# Substitutions in a minibinder against Cmr5

A surface that mixes nonpolar side chains, charged groups and exposed backbone poses a chemical problem: a binder must cover the greasy patches without depriving polar groups of partners. Here that surface belonged to the CRISPR type III-B/RAMP module-associated protein Cmr5 from Cyanobacteriota, and the binder was a helical protein of 94 residues.

Target sequence: MSWQPYSLDRIAQKLVIKYRDREVLNESHKMRMTVAYGLERFWGEHLRLRKEAEGQYWKDVWAALVNQILQPANILLPNDPVNIEEPPRQETKEQKAAREARNTEQIKNMANKLWEFADEHPDDQRIALAVLTQLCDCLVWWTQRYKPKN

Starting binder: SDAELDAGPTPATRAALEEVLAEMEALAAELLEIARTVPDKDEAMAQLGEVLSRGISVVKNALENGPFSKREEQQAREGFRQFLLALAEAQEML

A model of the two together, with the target as the first chain:
Amino acid sequence: MSWQPYSLDRIAQKLVIKYRDREVLNESHKMRMTVAYGLERFWGEHLRLRKEAEGQYWKDVWAALVNQILQPANILLPNDPVNIEEPPRQETKEQKAAREARNTEQIKNMANKLWEFADEHPDDQRIALAVLTQLCDCLVWWTQRYKPKN
Amino acid sequence: SDAELDAGPTPATRAALEEVLAEMEALAAELLEIARTVPDKDEAMAQLGEVLSRGISVVKNALENGPFSKREEQQAREGFRQFLLALAEAQEML
Repeated sequence: MSWQPYSLDRIAQKLVIKYRDREVLNESHKMRMTVAYGLERFWGEHLRLRKEAEGQYWKDVWAALVNQILQPANILLPNDPVNIEEPPRQETKEQKAAREARNTEQIKNMANKLWEFADEHPDDQRIALAVLTQLCDCLVWWTQRYKPKN
Repeated sequence: SDAELDAGPTPATRAALEEVLAEMEALAAELLEIARTVPDKDEAMAQLGEVLSRGISVVKNALENGPFSKREEQQAREGFRQFLLALAEAQEML
């Protein structure tokens, strides 16, 4: 028997309604699979998808976890902004290398924070993974209810 | 510090924690209703129910202590954290 906390249902419903008309709700199933690979991998998906509408959906799910659920419980899961600089129309080799280094440093710093969180706060890590799993189960359920047919 | 802990939080912070308490009570009631349908786990579910109730009581006590200070806010947040841990354990059982 699967159990779903009702507050997570309300958060999930709001997220699905926000995104149901943007053709990105198939990402709910990918989110549910990605939780198995951990918090850093889950967080990173919004960066991989940053040029797509799907990326904003992933970003909002992470923000809801951090701000609406964990922060009230005094669990401080990182969500530092990572602002990937896209290549300008023209840039030198030196400018490209500097831009890529700045991008890589931001990603590396956030990934390290997530790994430090897991190492230093193992109970909080357990809570975060369990809550995210339940949130993703709710997202999948509400996706099936609100996803347009055909 | 004790001085920082005795400084009062804003009324908005108190209102937010009252909303958290209402949600905790709704979730605990729903979990207990689901637990009645899961045979063979009565003792474990009773233990989780006790932890959930204790988390709720911690938050209630913090909100009932006036003036509401950062000390009470910290106590309420810890009660909610304990509640979330119990919910995670209940998920693993069900």

Nothing was measured in a laboratory; every structure and outcome was a computed prediction. Below, target residues are labelled as such, and all others belong to the binder.

## E23L+R77L+Q91L+L94I

The predicted affinity of E23L+R77L+Q91L+L94I, set against the starting design, came out far behind. E23 in helix 2 had formed a salt bridge with target R10, while R77 in helix 4 had hydrogen-bonded to the backbone of target Q71 and P72. Q91 and the terminal L94 had only grazed the target. The variant could not be placed reliably, but leucine's inability to make those polar bonds offered a plausible explanation.

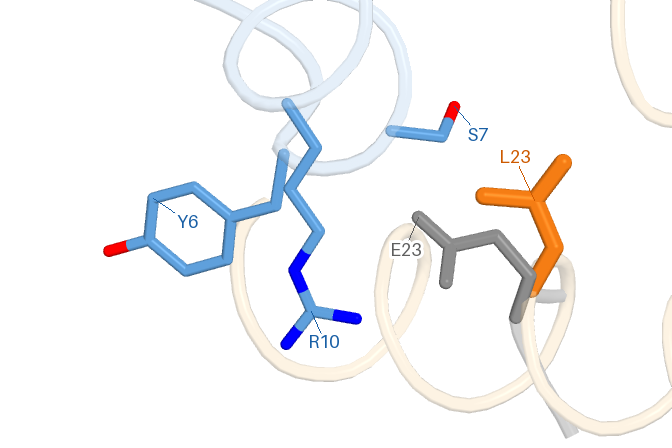
E23L laid onto the earlier pose near target Y6, S7 and R10, with the old side chain gray, the new one orange and target residues blue. The close-ups each come from a single predicted structure, whose polar contacts are dashed; the discussion ignores those that don't recur across predictions.

## E23D+R81M+L84F+E89D

What E23D+R81M+L84F+E89D did to predicted binding was weaken it greatly. In helix 4, R81 had paired with target D124, L84 had rested against target I127, and E89 had paired with target R126. Methionine removed a charge, phenylalanine added bulk, and the aspartates shortened the reach of salt-bridging side chains. With no dependable pose, these effects could not be separated.

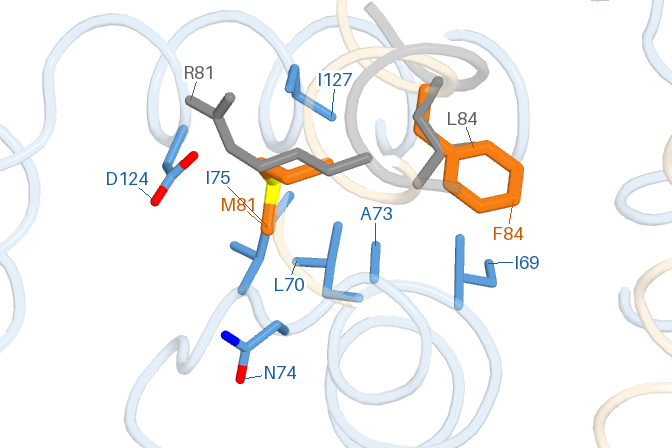
R81M+L84F laid onto the earlier pose near target A73, I75, D124 and I127.

## L27K+F80I

L27K+F80I likely made the binder neither tighter nor looser in the prediction. L27 in helix 2 had lain against target P5 and Y6, whereas lysine only brushed target W3 and Q4. In helix 4, F80 had covered target P72 and A73; isoleucine met target Y6 and A73. The binder shifted, and Q74 gained a hydrogen bond to target N74, perhaps offsetting the lost packing. Neither substitution was kept.

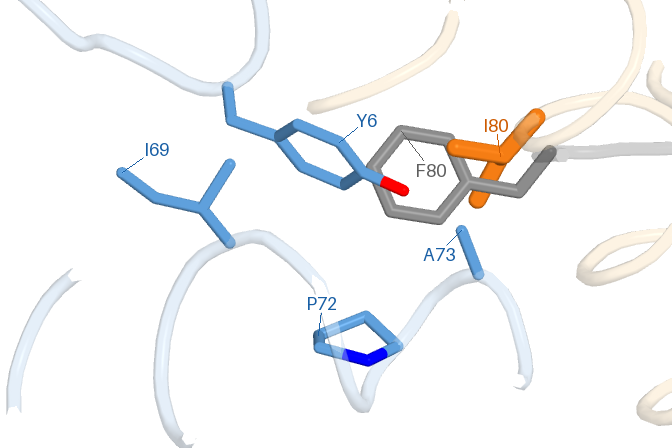
F80I with target Y6, I69, P72 and A73.

## E30D+R81E

The binder was altered by E30D+R81E. Its modelled grip was thereby greatly loosened. E30 in helix 2 had made no lasting contact, but R81 had lain across target A73 and I75 while pairing with target D124. Glutamate there could have turned attraction into repulsion, although no trustworthy pose emerged to show it.

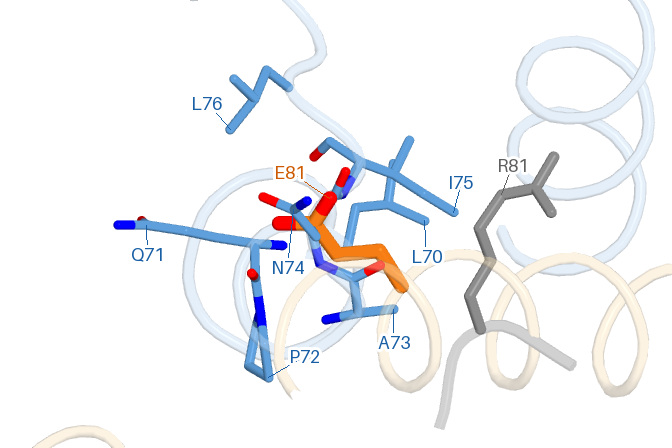
R81E laid onto the earlier pose near target A73, N74 and I75.

## V38N+R81L

Engineered into the best design so far, V38N+R81L sharply loosened predicted binding. V38 sat in a loop without steady target contact, and the variant had no reliable placement. Leucine at 81 could offer nonpolar surface but no partner for target D124, suggesting that packing alone could not replace arginine.

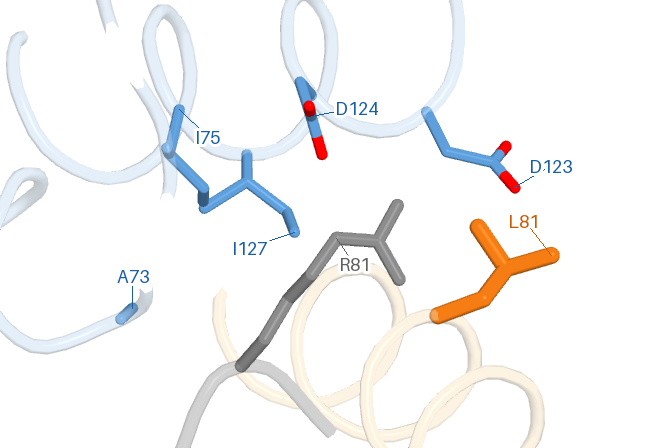
R81L laid onto the earlier pose near target A73, I75 and D124.

## E30M+E92Q

E30M+E92Q in the binder left computed binding as it was. Position 30 stayed without a stable contact. In helix 4, the salt bridge from E92 to target R126 gave way to a faint touch from glutamine, while V20 gained packing against target Y6. The bridge thus seemed dispensable or compensated here. The starting design was retained.

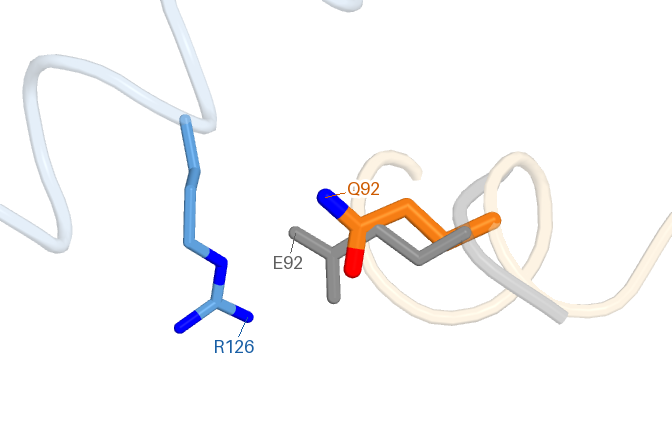
E92Q beside target R126, with the old binder laid onto the new pose.

## Q91N+E92Q

The predicted affinity of Q91N+E92Q came out behind that of the best design so far. Q91 in helix 4 had skimmed target W3, A130 and Q134; the variant's pose was uncertain. Because E92Q had been tolerated alongside E30M, suspicion fell on asparagine, which is shorter and less suited to helices, or on its combination with the lost bridge to target R126.

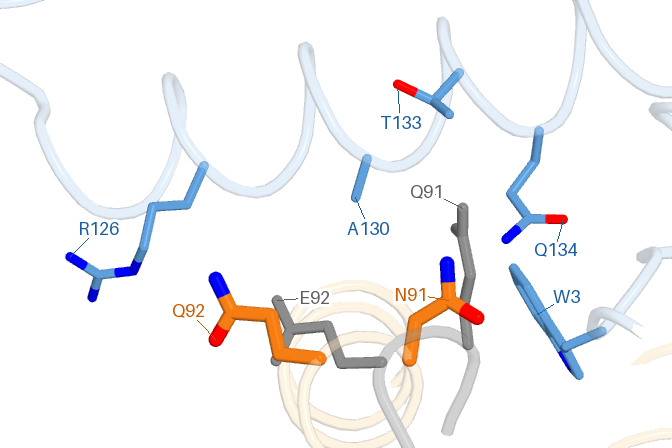
Q91N+E92Q with target W3, R126, A130 and Q134.

## E30L+R81N+Q91N+L94M

What E30L+R81N+Q91N+L94M did to modelled binding was weaken it severely. Of the replaced residues, only R81 had made substantial contacts, and short, neutral asparagine could not reproduce its salt bridge to target D124. Q91N may have added to the cost, but no credible pose was available for comparison.

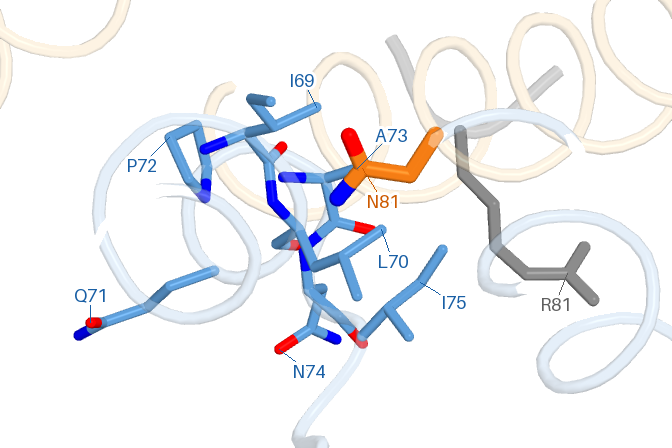
R81N laid onto the earlier pose near target P72, A73, N74 and I75.

## E18R+R77K

E18R+R77K likely made a looser binder than the best design so far, according to the prediction. E18 in helix 2 had no persistent target contact, while R77 had both packed against and hydrogen-bonded to the loop around target P72. Lysine keeps the charge but lacks arginine's broad hydrogen-bonding group, which may have mattered in this background. The pose was unresolved, and E18R could also have been responsible.

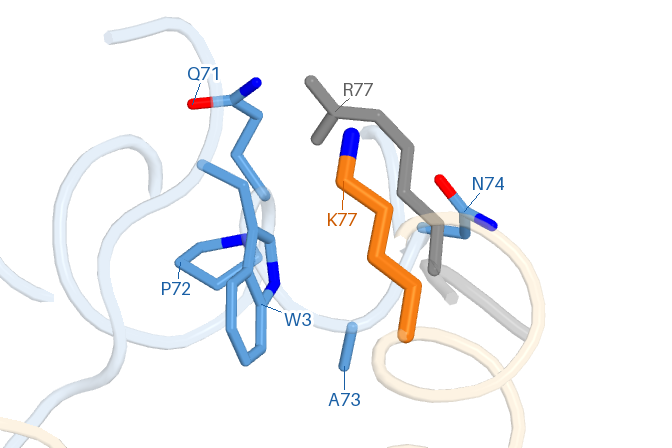
R77K with target Q71, P72, A73 and N74.

## L85D+E92N

The binder was altered by L85D+E92N, and its predicted grip became much looser. L85 in helix 4 had leaned on target I127, and E92 had paired with target R126. No firm pose remained. Aspartate presumably suited neither that nonpolar contact nor the nearby acidic target D123 and D124, while asparagine gave up the charge at 92.

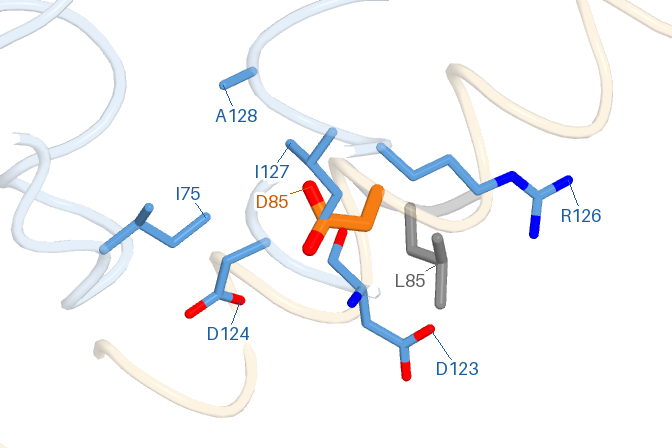
L85D laid onto the earlier pose near target D123, D124, R126 and I127.

## E30M+R81V+L87Y+L94R

Engineered into the best design so far, still the starting sequence, E30M+R81V+L87Y+L94R greatly loosened computed binding. L87 in helix 4 had packed against target W3, whereas E30 and L94 had contributed little contact. The new contacts could not be established. Valine lacks arginine's charge and reach, so losing the bridge from R81 to target D124 was again a plausible cause.

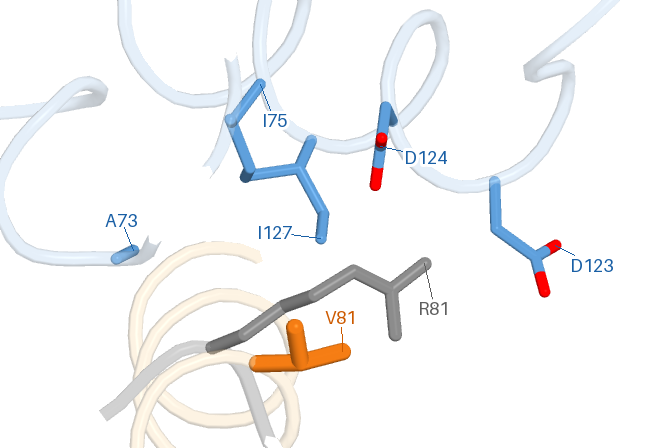
R81V laid onto the earlier pose near target A73, I75 and D124.

## E25R+A26R+E33R+Q91M

E25R+A26R+E33R+Q91M in the binder strengthened predicted binding. Where Q91 had made only glancing contacts, methionine settled against target A130, T133 and Q134, a helical surface that plausibly suited a flexible nonpolar side chain. The replaced helix 2 residues had lacked steady contacts, and of the new arginines only R26 reached the target, grazing target D9. A16 also gained packing against target P5. Methionine offered the clearest explanation, though the added positive charge might have helped. All four substitutions were carried forward.

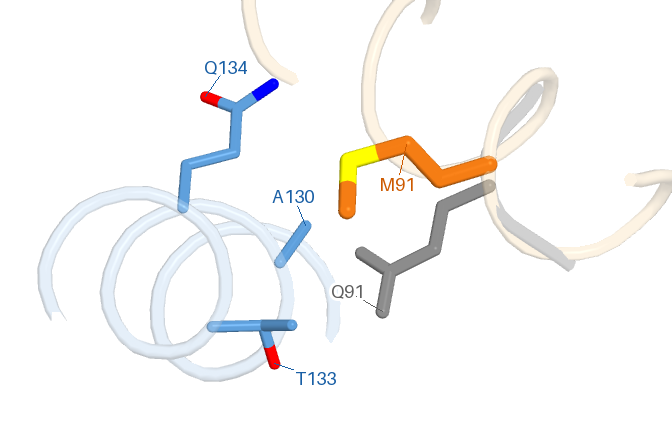
Q91M with target A130, T133 and Q134, with the old binder laid onto the new pose.

## V59Q+L87Y

The predicted affinity of V59Q+L87Y, set against the new best design, came out far ahead. V59 in helix 3 had no steady contact, but glutamine hydrogen-bonded to the backbone of target P72, which valine's side chain cannot do. L87 by now only brushed target Q134; the larger tyrosine covered the nonpolar target A130 and V131.

The binder also shifted. A16 and L17 lost their packing near the target's N terminus, while in helix 3 L52 met target Q134 and I56 met target L8 and I69. Neither substitution could be credited alone, and both were kept. L87Y had earlier accompanied R81V in a much poorer design, a reminder that a group's result need not describe each member.

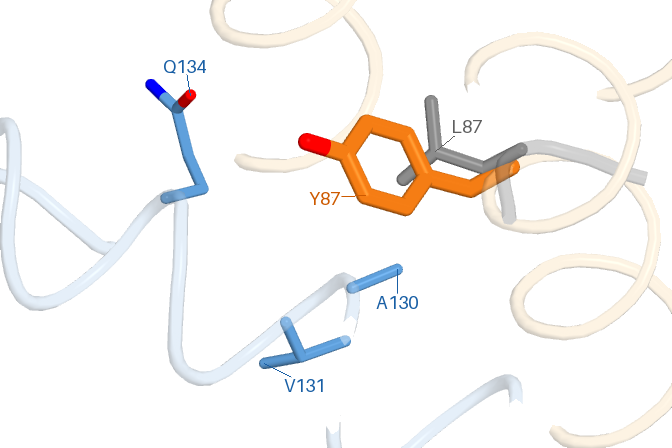
L87Y with target A130, V131 and Q134.

## S57N+K60I+E64K+F80W

What S57N+K60I+E64K+F80W did to predicted binding was weaken it greatly. In helix 3, S57 had hydrogen-bonded to the backbone of target Y6 and S7, K60 had packed against target Y6, and E64 had grazed it. None of their replacements held a contact. Tryptophan at 80 met target Y6 and A73 instead of target P72 and A73. The pose moved, so that L52 and I56 lost their packing while V20, E23 and L27 gained some. Disengagement of helix 3 probably outweighed those gains, and the substitutions were dropped.

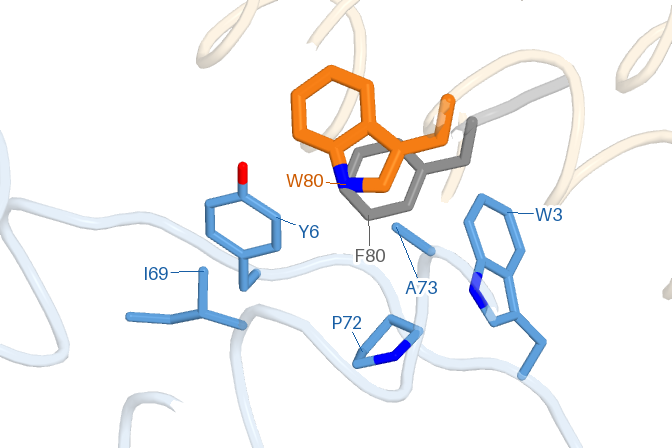
F80W with target Y6, I69, P72 and A73.

## I56L+R77K

I56L+R77K likely left the modelled binder neither tighter nor looser than the best design so far. Leucine kept the packing against target I69 but not target L8. Lysine still lay against target P72, A73 and N74, without arginine's hydrogen bond to the backbone of target Q71. New packing between S57 and target Q4, and a hydrogen bond from E64 to target Y6, may have compensated. Neither substitution was carried forward.

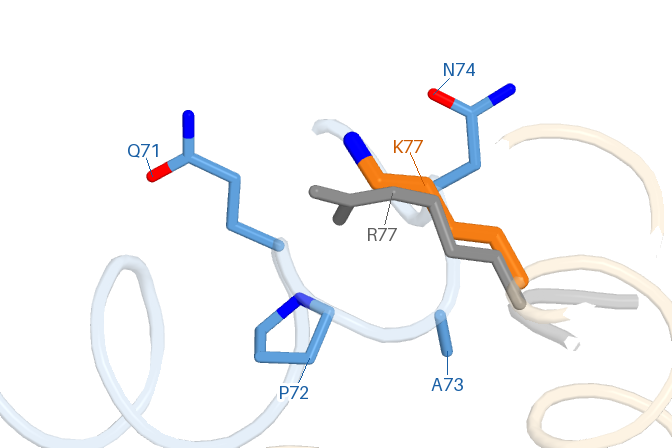
R77K with target Q71, P72, A73 and N74.

## E25R+A26R+E33R+V59Q+L87Y+Q91M

The best design overall carried these six substitutions and was predicted to bind far better than the start, with a confidently modelled interface.

Final binder: SDAELDAGPTPATRAALEEVLAEMRRLAAELLRIARTVPDKDEAMAQLGEVLSRGISVQKNALENGPFSKREEQQAREGFRQFLLAYAEAMEML

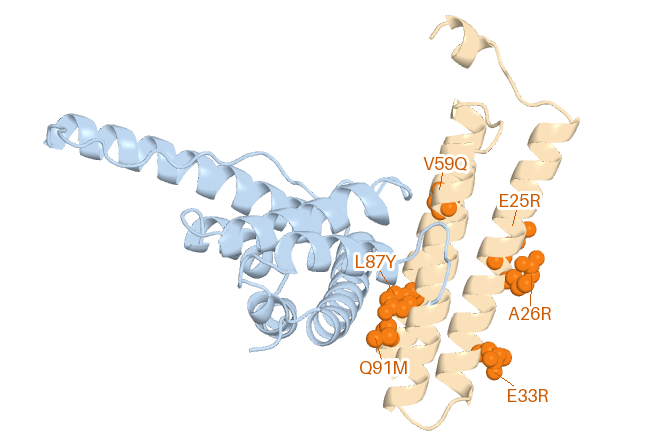
The final complex, with the target pale blue, the binder pale orange and side chains that differ from the start as orange spheres.

The predictions favored an interface carried by helices 3 and 4. On helix 4, they favored nonpolar L84, L85 and A88 around target I127, aromatic Y87 over target A130 and V131, and arginine at 81 opposite target D124. Methionine at 91 accompanied a gain but was not among the final contacts. On helix 3, they favored aliphatic packing at 52 and 56, small hydrogen-bonding serines at 53 and 57, and glutamine at 59 reaching the backbone of target P72.

There was some latitude: isoleucine at 80 and leucine at 56 appeared in designs that held even, while lysine at 77 and glutamine at 92 were each tolerated in one combination but not another. The predictions disfavored every design that replaced R81, as well as those that put leucine at 77 or an acid at 85, or that combined tryptophan at 80 with changes to the helix 3 residues facing target Y6. Because substitutions always came in groups, each of these preferences remained an inference.